Designing a minibinder for bacterial UDP-glucose 6-dehydrogenase

How can a small protein grip a surface that is part oil and part charge? This site on bacterial UDP-glucose 6-dehydrogenase mixes nonpolar side chains, carried on strands and helices, with lysines and arginines. Covering nonpolar surface is generally favorable, while taking water away from a charge is costly. Every structure and outcome here is a computed prediction, and nothing has been measured.

The target sequence: MGKNLKGKTLGVLGLSFKPNTDDLRDAPSIKIINMLGEKGAKIRAFDPVAMPRASKLLKNVVYCKNSEETAKDADALLIVTEWNEFGQLNLGRIKKLMKRPIIFDGRNIYNPQEVRKLGFIYKGIGR

The starting binder, 63 residues long: GEEDEEFDPEELERMLERLSEVMEEQNVSPDQQIVFLVRAVLQPGKNLARQLERFIREIRALR

Backbone model:
């Protein structure tokens, strides 16, 4: 019961509180990753700046070198920080790398209809 | 079933929308909303309506 997500992989893009910092104070990523990891999910993550600091706070996270590596074989992709480079991803390529084409957009950086047109299941937060 | 963990995309989108509506009604924080939505998609289940019902009950119990 407590490991309901065993065998599932979540790709997480962004760890810092805001882009252009490694600040993790009040960063949603820490709480979200811990709660999902406790349920058995495998977490793969990428952040352009904050991974060294995050690795001191988070256990059992695989840190990836870029967004495509993070998406590879993932059951879903979660956007937590609105880094400009995440808005520039080739989502067609991302879809081909993922196990299931599902995006949770925690910062609402994508147009939902455009992402759905590419064949994703898309959920933004607060919309 | 071995492959019944994955649901029809339209049904899944409808479940996510319903969960979002309930979470907004209950003033669930954005971070916790993300956790519920991800859990709902990734957690295996054979009956989407029962899974939705369980999550709705859990959300309402947070009061």
């Amino acid at each position: 019961m407590g490991k309901n997500l065993k065998g599932k992989t979540l790709g997480v893009l962004g760890l810092s509180f805001k882009p252009n910092t490694d600040d993790l104070r009040d960063a949603p990523s820490i709480k979200i990753i811990n709660m999902l990891g406790e349920k058995g999910a495998k977490i793969r993550a990428f952040d352009p700046v904050a991974m060294p600091r995050a690795s001191k706070l988070l256990k059992n996270v695989v840190y990836c070198k870029n967004s495509e590596e993070t998406a590879k074989d993932a059951d879903a992709l979660l956007i937590v920080t609105e880094w400009n480079e995440f808005g520039q991803l080739n989502l067609g390529r991302i879809k081909k790398l993922m196990k299931r084409p599902i995006i949770f957009d925690g910062r609402n950086i994508y147009n939902p209809q455009e992402v759905r047109k590419l064949g994703f299941i898309y959920k933004g937060i607060g919309r | 079933g071995e492959e019944d963990e994955e649901f029809d995309p339209e049904e899944l989108e409808r479940m996510l929308e319903r969960l979002s509506e309930v979470m907004e009604e209950q003033n669930v924080s954005p971070d916790q909303q993300i956790v519920f939505l991800v859990r709902a998609v990734l957690q295996p289940g054979k009956n989407l309506a029962r899974q939705l019902e369980r999550f709705i009950r859990e959300i309402r119990a947070l009061r």

The binder meets the site with helix 1, helix 2 and nearby loops. Each round alters the working design, meaning the best binder so far, and is compared with it.

Round 1. Q: The binder's loop residue Q43 rests against target N4. What does swapping Q to R at position 43 do? A: It is expected to hurt. Arginine still meets N4, but the salt bridge from binder E17 to target K123 disappears. That loss may matter, though the local contacts do not explain it. The starting design stays.

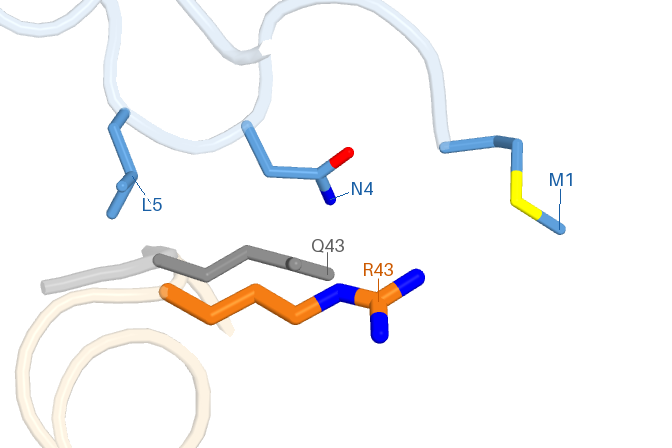
Q to R at position 43 near target N4 and L5, with the old side chain gray, the new one orange and target residues blue. Dashes in these pictures mark polar contacts in a single prediction; a bond that most other predictions lack is treated as absent in the text.

Round 2. Q: L12 in helix 1 grazes target I121, and D31 in helix 2 lies against target P28 and I32. How does L to S at position 12 fare together with D to K at position 31? A: The pair ranks lower and is dropped. Serine still grazes I121, the new lysine adds target K31 to its neighbors, and binder E5 loses its salt bridge to target K8. Either charge repulsion or lost nonpolar bulk could be responsible.

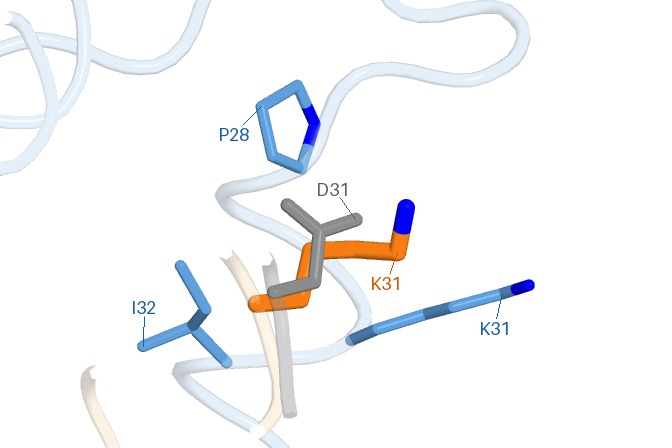
D to K at position 31, with target P28, K31 and I32.

Round 3. Q: V38 in helix 2 sits among target L10, L36 and F104. What follows from V to L at position 38? A: The variant is expected to be a much weaker binder, so valine stays. Leucine keeps L36 and F104 but loses L10, and contacts change elsewhere along the helix. Both residues are nonpolar, which suggests a problem of shape.

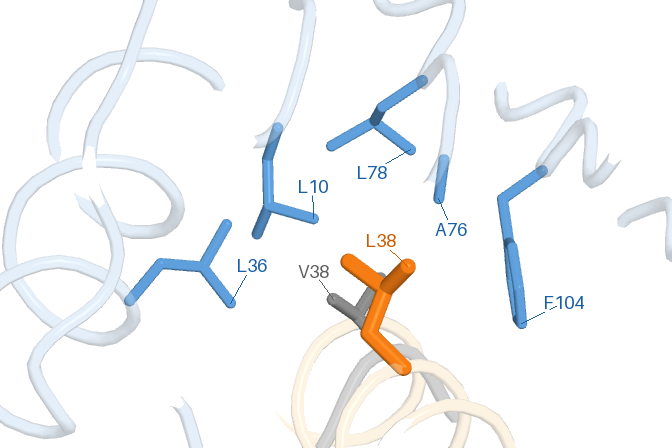
V to L at position 38, among target L10, L36, L78 and F104.

Round 4. Q: E17 in helix 1 forms a salt bridge with target K123. What about E to M at position 17? A: This ranks lower, and glutamate is kept. Methionine finds no lasting partner, and the bridge from binder E5 to target K8 also goes. A negative charge probably suits this spot beside a lysine.

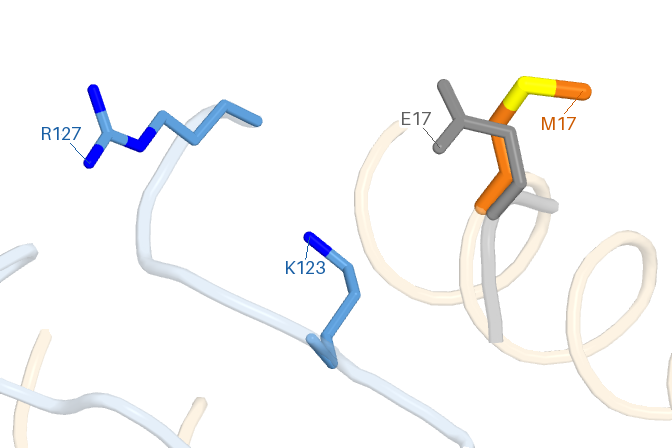
E to M at position 17, with target K123 and R127.

Round 5. Q: S20 in helix 1 brushes target K123, while I34 in helix 2 presses against target I32, L78 and I125. What happens with S to T at position 20 and I to E at position 34? A: The pair is expected to hurt badly and is discarded. No reliable binding arrangement emerges. Forcing a charge among nonpolar side chains is the likely cause, although the swaps are not tested separately.

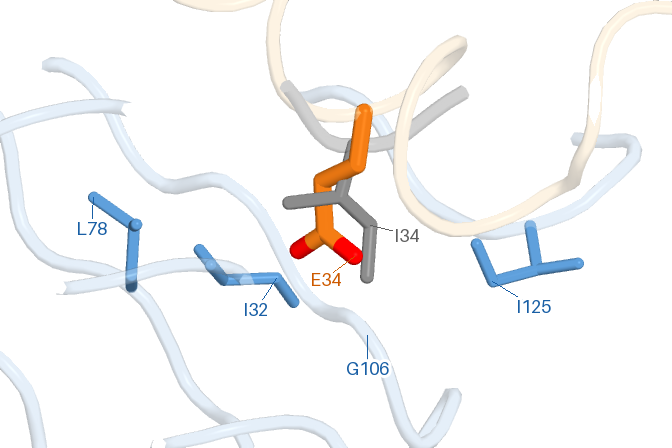
I to E at position 34, with target I32, L78 and I125.

Round 6. Q: Binder L12 makes only glancing contact with target I121. Does L to I at position 12 matter? A: It ranks higher and enters the working design. Isoleucine settles against I121, and binder Q43 gains target L5, although the bridge from binder E5 to target K8 is lost. Branching closer to the backbone seems to put the same atoms where they fit better.

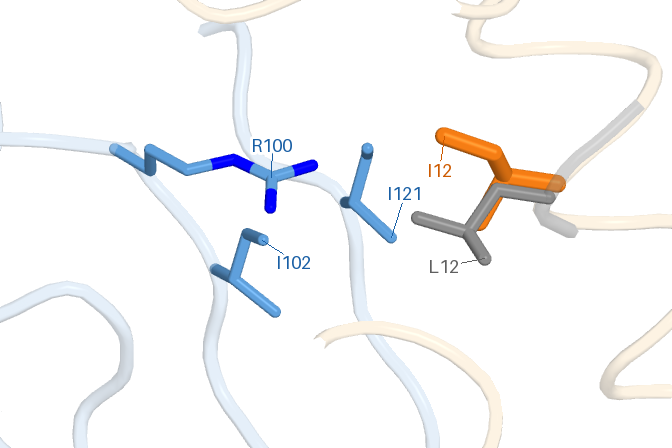
L to I at position 12, near target I102 and I121.

Round 7. Q: The binder's loop residue D4 has no steady partner, and V41 in helix 2 touches target F104. What comes of D to Q at position 4 with V to A at position 41? A: The ranking hardly moves, and neither is kept. Glutamine hydrogen-bonds to target K8, and alanine still reaches F104. Position 41 may tolerate a smaller residue, or the effects may cancel.

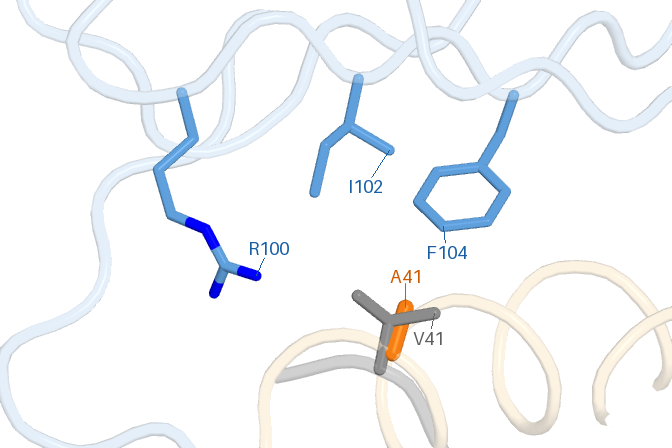
V to A at position 41, near target I102 and F104.

Round 8. Q: L42 in helix 2 leans on target D75, while binder D4 remains unpaired. How do D to N at position 4 and L to K at position 42 fare? A: They rank far lower and are dropped. Asparagine finds no partner, and the binder adopts a different pose, with the lysine against target I125. A charge at position 42 may disfavor the original seating.

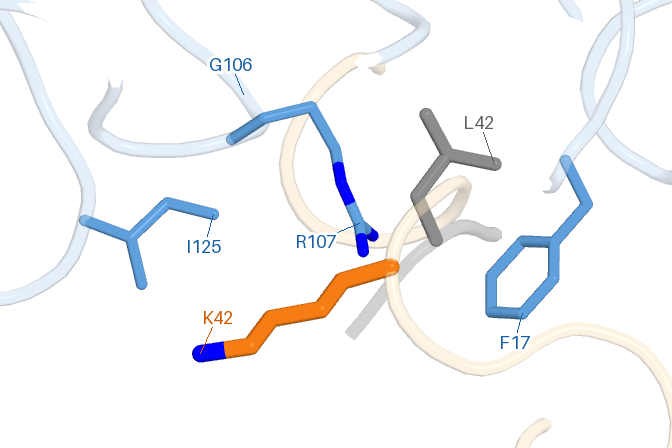
L to K at position 42 near target G106, R107 and I125, with the old binder laid onto the new pose.

Round 9. Q: L37 in helix 2 contacts target F104 and K123, and the binder's loop residue E3 has no steady contact. What do E to K at position 3 and L to T at position 37 give? A: A weaker binder is expected, so neither stays. The lysine remains free, while threonine meets target M35 and L36 in a different pose. Leucine's nonpolar reach may help orient the helix.

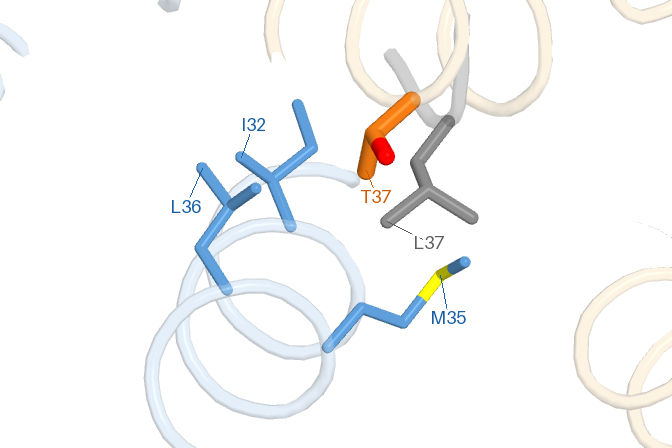
L to T at position 37 near target I32, M35 and L36, with the old binder overlaid on the new pose.

Round 10. Q: Binder D4 holds nothing on the target. Does D to E at position 4 make a difference? A: It ranks about the same and is not adopted. A salt bridge appears between binder D31 and target K31, but the glutamate itself stays unpaired, which probably explains why its extra length matters little.

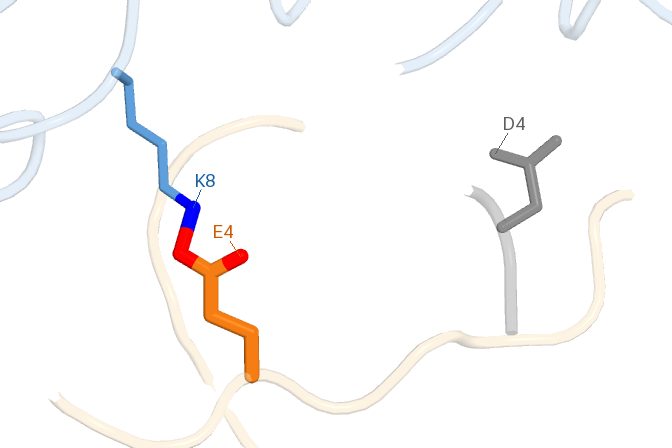
D to E at position 4 with target K8, the old binder superimposed on the new pose.

Round 11. Q: Binder V38 now touches target L10, L36, L78 and F104, while binder E3 is free. What about E to D at position 3 with V to T at position 38? A: This ranks far lower and is discarded. Aspartate stays free and threonine only skims L78. The pose shifts, pulling binder I34 off target I32 and I125. Threonine is about valine's size, so the likely trouble is its hydroxyl in an oily pocket.

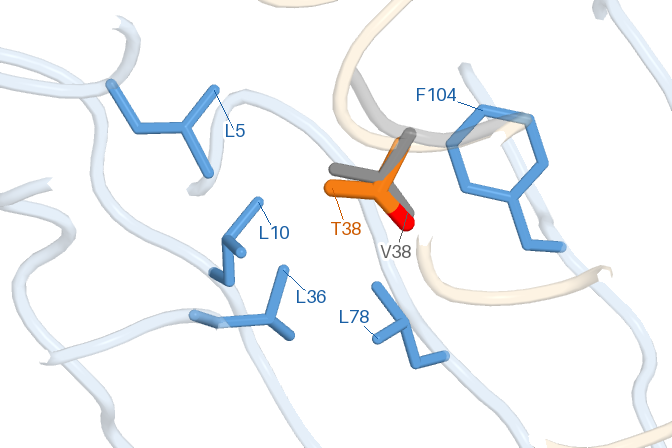
V to T at position 38, among target L10, L36, L78 and F104.

Round 12. Q: Binder S20 lies at the fringe of target K123, G126 and R127. What does S to Q at position 20 bring? A: Little change is expected, and serine stays. Glutamine lies along K123 and hydrogen-bonds to it, but other binder residues lose target G106, I125 and G126. The gain and the losses may balance.

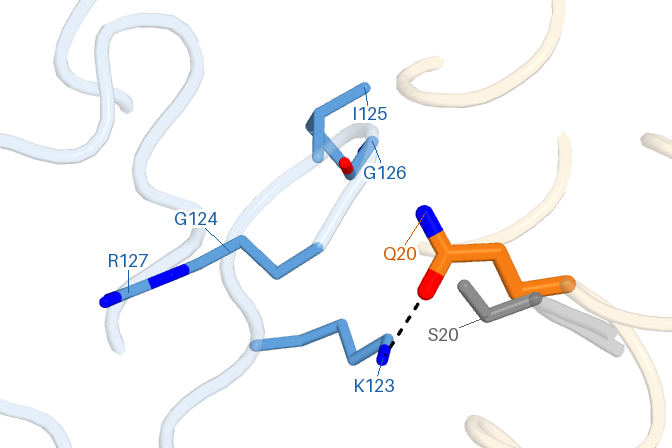
S to Q at position 20, with target K123, G126 and R127.

Round 13. Q: Binder L42 rests on target D75. How does L to Y at position 42 compare? A: It is expected to hurt, so leucine remains. In a different pose, tyrosine hydrogen-bonds to the backbone of target V80 and contacts target G106, R107 and I125. As with lysine, the original seat may not suit the replacement, and new contacts elsewhere need not make up for leaving it.

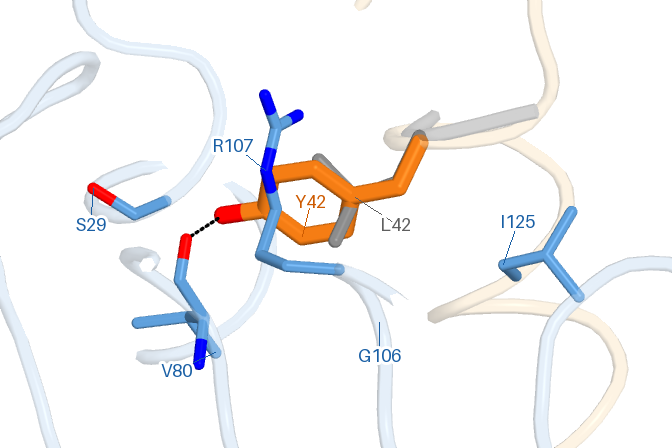
L to Y at position 42 near target V80, R107 and I125, with the old binder laid onto the new pose.

Round 14. Q: Q33 in helix 2 touches target I125. What is the effect of Q to K at position 33? A: The swap ranks lower and is dropped. Lysine makes no steady contact, binder E24 loses target G126, and binder I34 loses target G106. The charged side chain may prefer water, loosening this edge of the interface.

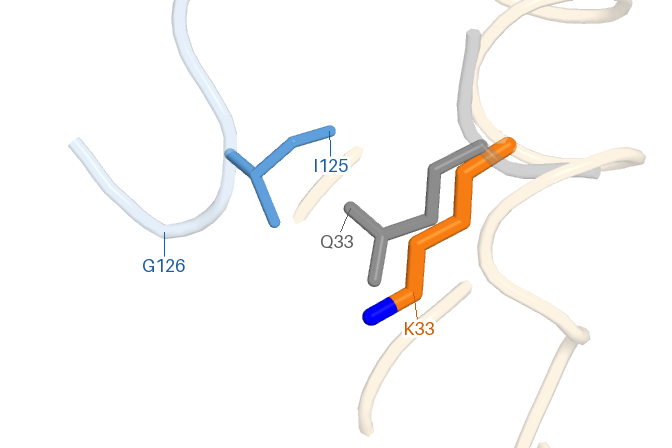
Q to K at position 33, with target I125 and G126.

Round 15. Q: R39 in helix 2 lies against target K39, with their positive charges close. What happens on swapping R to Y at position 39? A: A weaker binder is expected, and arginine stays. Tyrosine only brushes target N4, and despite gains elsewhere, other binder residues lose target G106, I125 and G126. Arginine's packing may be worth more than the repulsion costs.

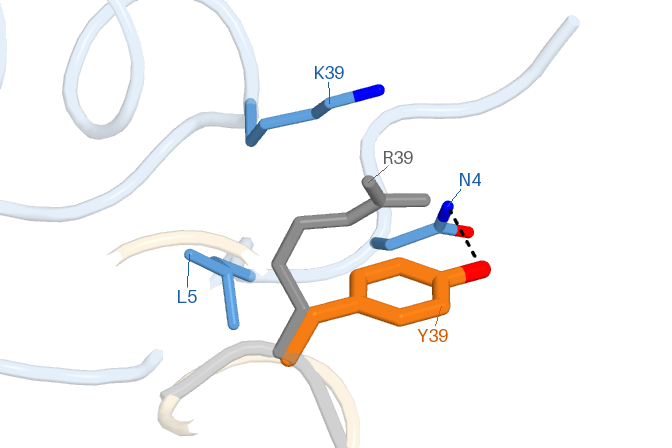
R to Y at position 39, with target N4, L5 and K39.

Round 16. Q: Binder S20 lightly touches target K123, G126 and R127. Where does S to N at position 20 rank? A: Far lower, so serine is retained. Asparagine rests against K123, and binder Q43 loses target L5. These contacts do not explain so large a drop, especially since the related glutamine is tolerated.

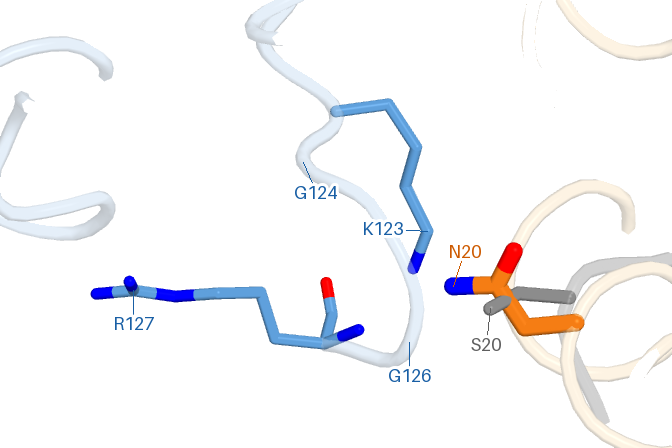
S to N at position 20, with target K123, G126 and R127.

Round 17. Q: R14 in helix 1 has no steady target contact, while binder I34 meets target I32, L78, G106 and I125. What do R to E at position 14 and I to M at position 34 do? A: They are expected to help, and both join the working design. Methionine keeps I32, L78 and I125 and trades G106 for target F104, though some contacts elsewhere fade. Its flexible chain may fit the nonpolar patch better. Glutamate has no partner but could complement the site's positive charge, so the credit cannot be assigned to either swap.

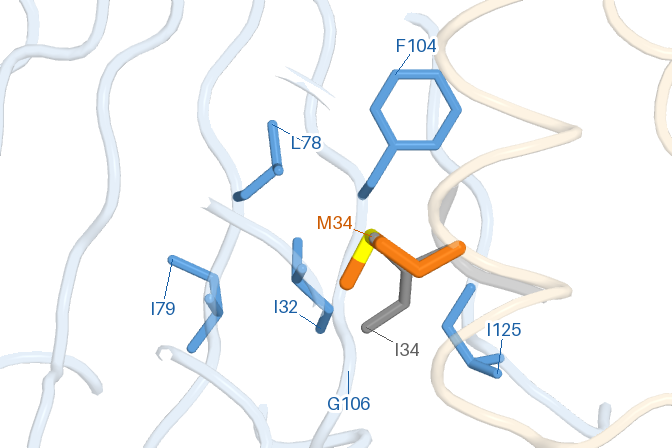
I to M at position 34, among target I32, L78, F104 and I125.

Round 18. Q: In the binder's loops, E6 has no steady partner and Q43 touches target N4 and L5. What follows from E to Q at position 6 and Q to A at position 43? A: The ranking is essentially level, and neither is adopted. The new glutamine grazes target R100, and alanine keeps only faint contact with N4 and L5. Close packing at position 43 may contribute little.

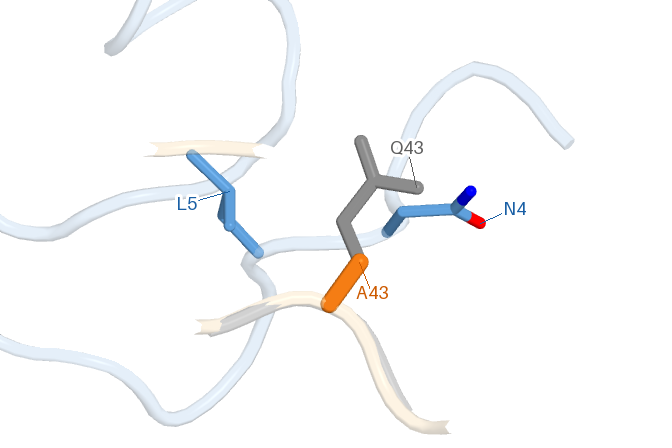
Q to A at position 43, with target N4 and L5.

Round 19. Q: Binder L37 rests on target F104, and the binder's loop residue P44 skims target N4. How do L to I at position 37 and P to D at position 44 fare? A: The variant is expected to be a much weaker binder and is discarded. Isoleucine touches target F104 and K123, and aspartate forms a salt bridge with target K8, but binder E17 loses its bridge to K123. That loss, altered helix packing or the removal of a rigid proline could each contribute.

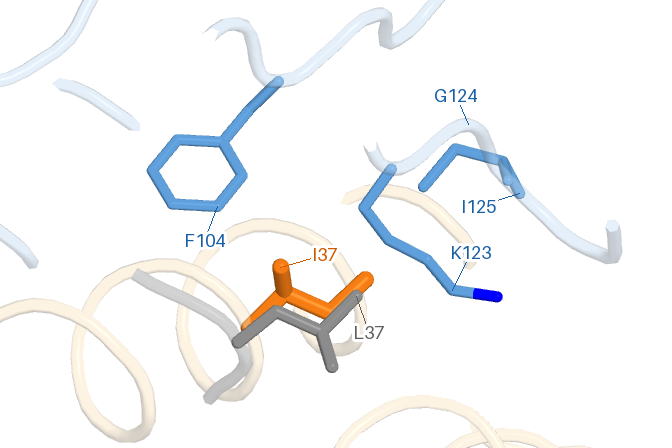
L to I at position 37, with target F104 and K123.

The best design overall comes from round 17 and ranks far higher than the start, with a confidently predicted interface. It carries L to I at position 12, R to E at position 14 and I to M at position 34.

Its sequence: GEEDEEFDPEEIEEMLERLSEVMEEQNVSPDQQMVFLVRAVLQPGKNLARQLERFIREIRALR

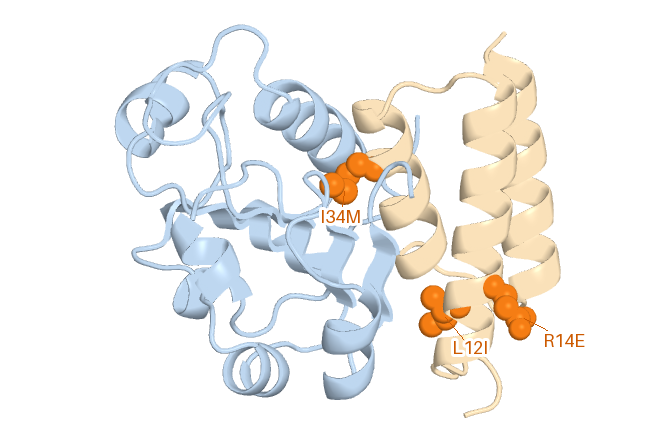
The final complex, with the target pale blue, the binder pale orange and the side chains that differ from the start as orange spheres.

So what does this target want? The predictions favor a nonpolar face on helix 2, where binder M34, V35, L37, V38 and V41 cover the patch around target I32, L36, L78 and F104. Position 38 appears to need a small nonpolar branch, as in valine. Methionine looks suitable at 34 and leucine at 37, though both are judged only through paired swaps. Leucine at 42 goes with keeping the pose, and binder Q33 and R39 are preferred to the replacements tried.

On helix 1, the predictions favor isoleucine at 12 against target I121 and glutamate at 17 opposite target K123. In the final model, binder L16 also lies against target F104 and K123, binder S20 hydrogen-bonds to K123, and binder E13 pairs with target R116.

They argue against polar groups at binder positions 34 and 38, leucine at 38, asparagine at 20, and lysine or tyrosine at 42. Every variant that introduces a lysine or arginine ranks lower, though several carry another swap too. The favored binder fits the oily center closely and offers acidic side chains to the positive charges around it.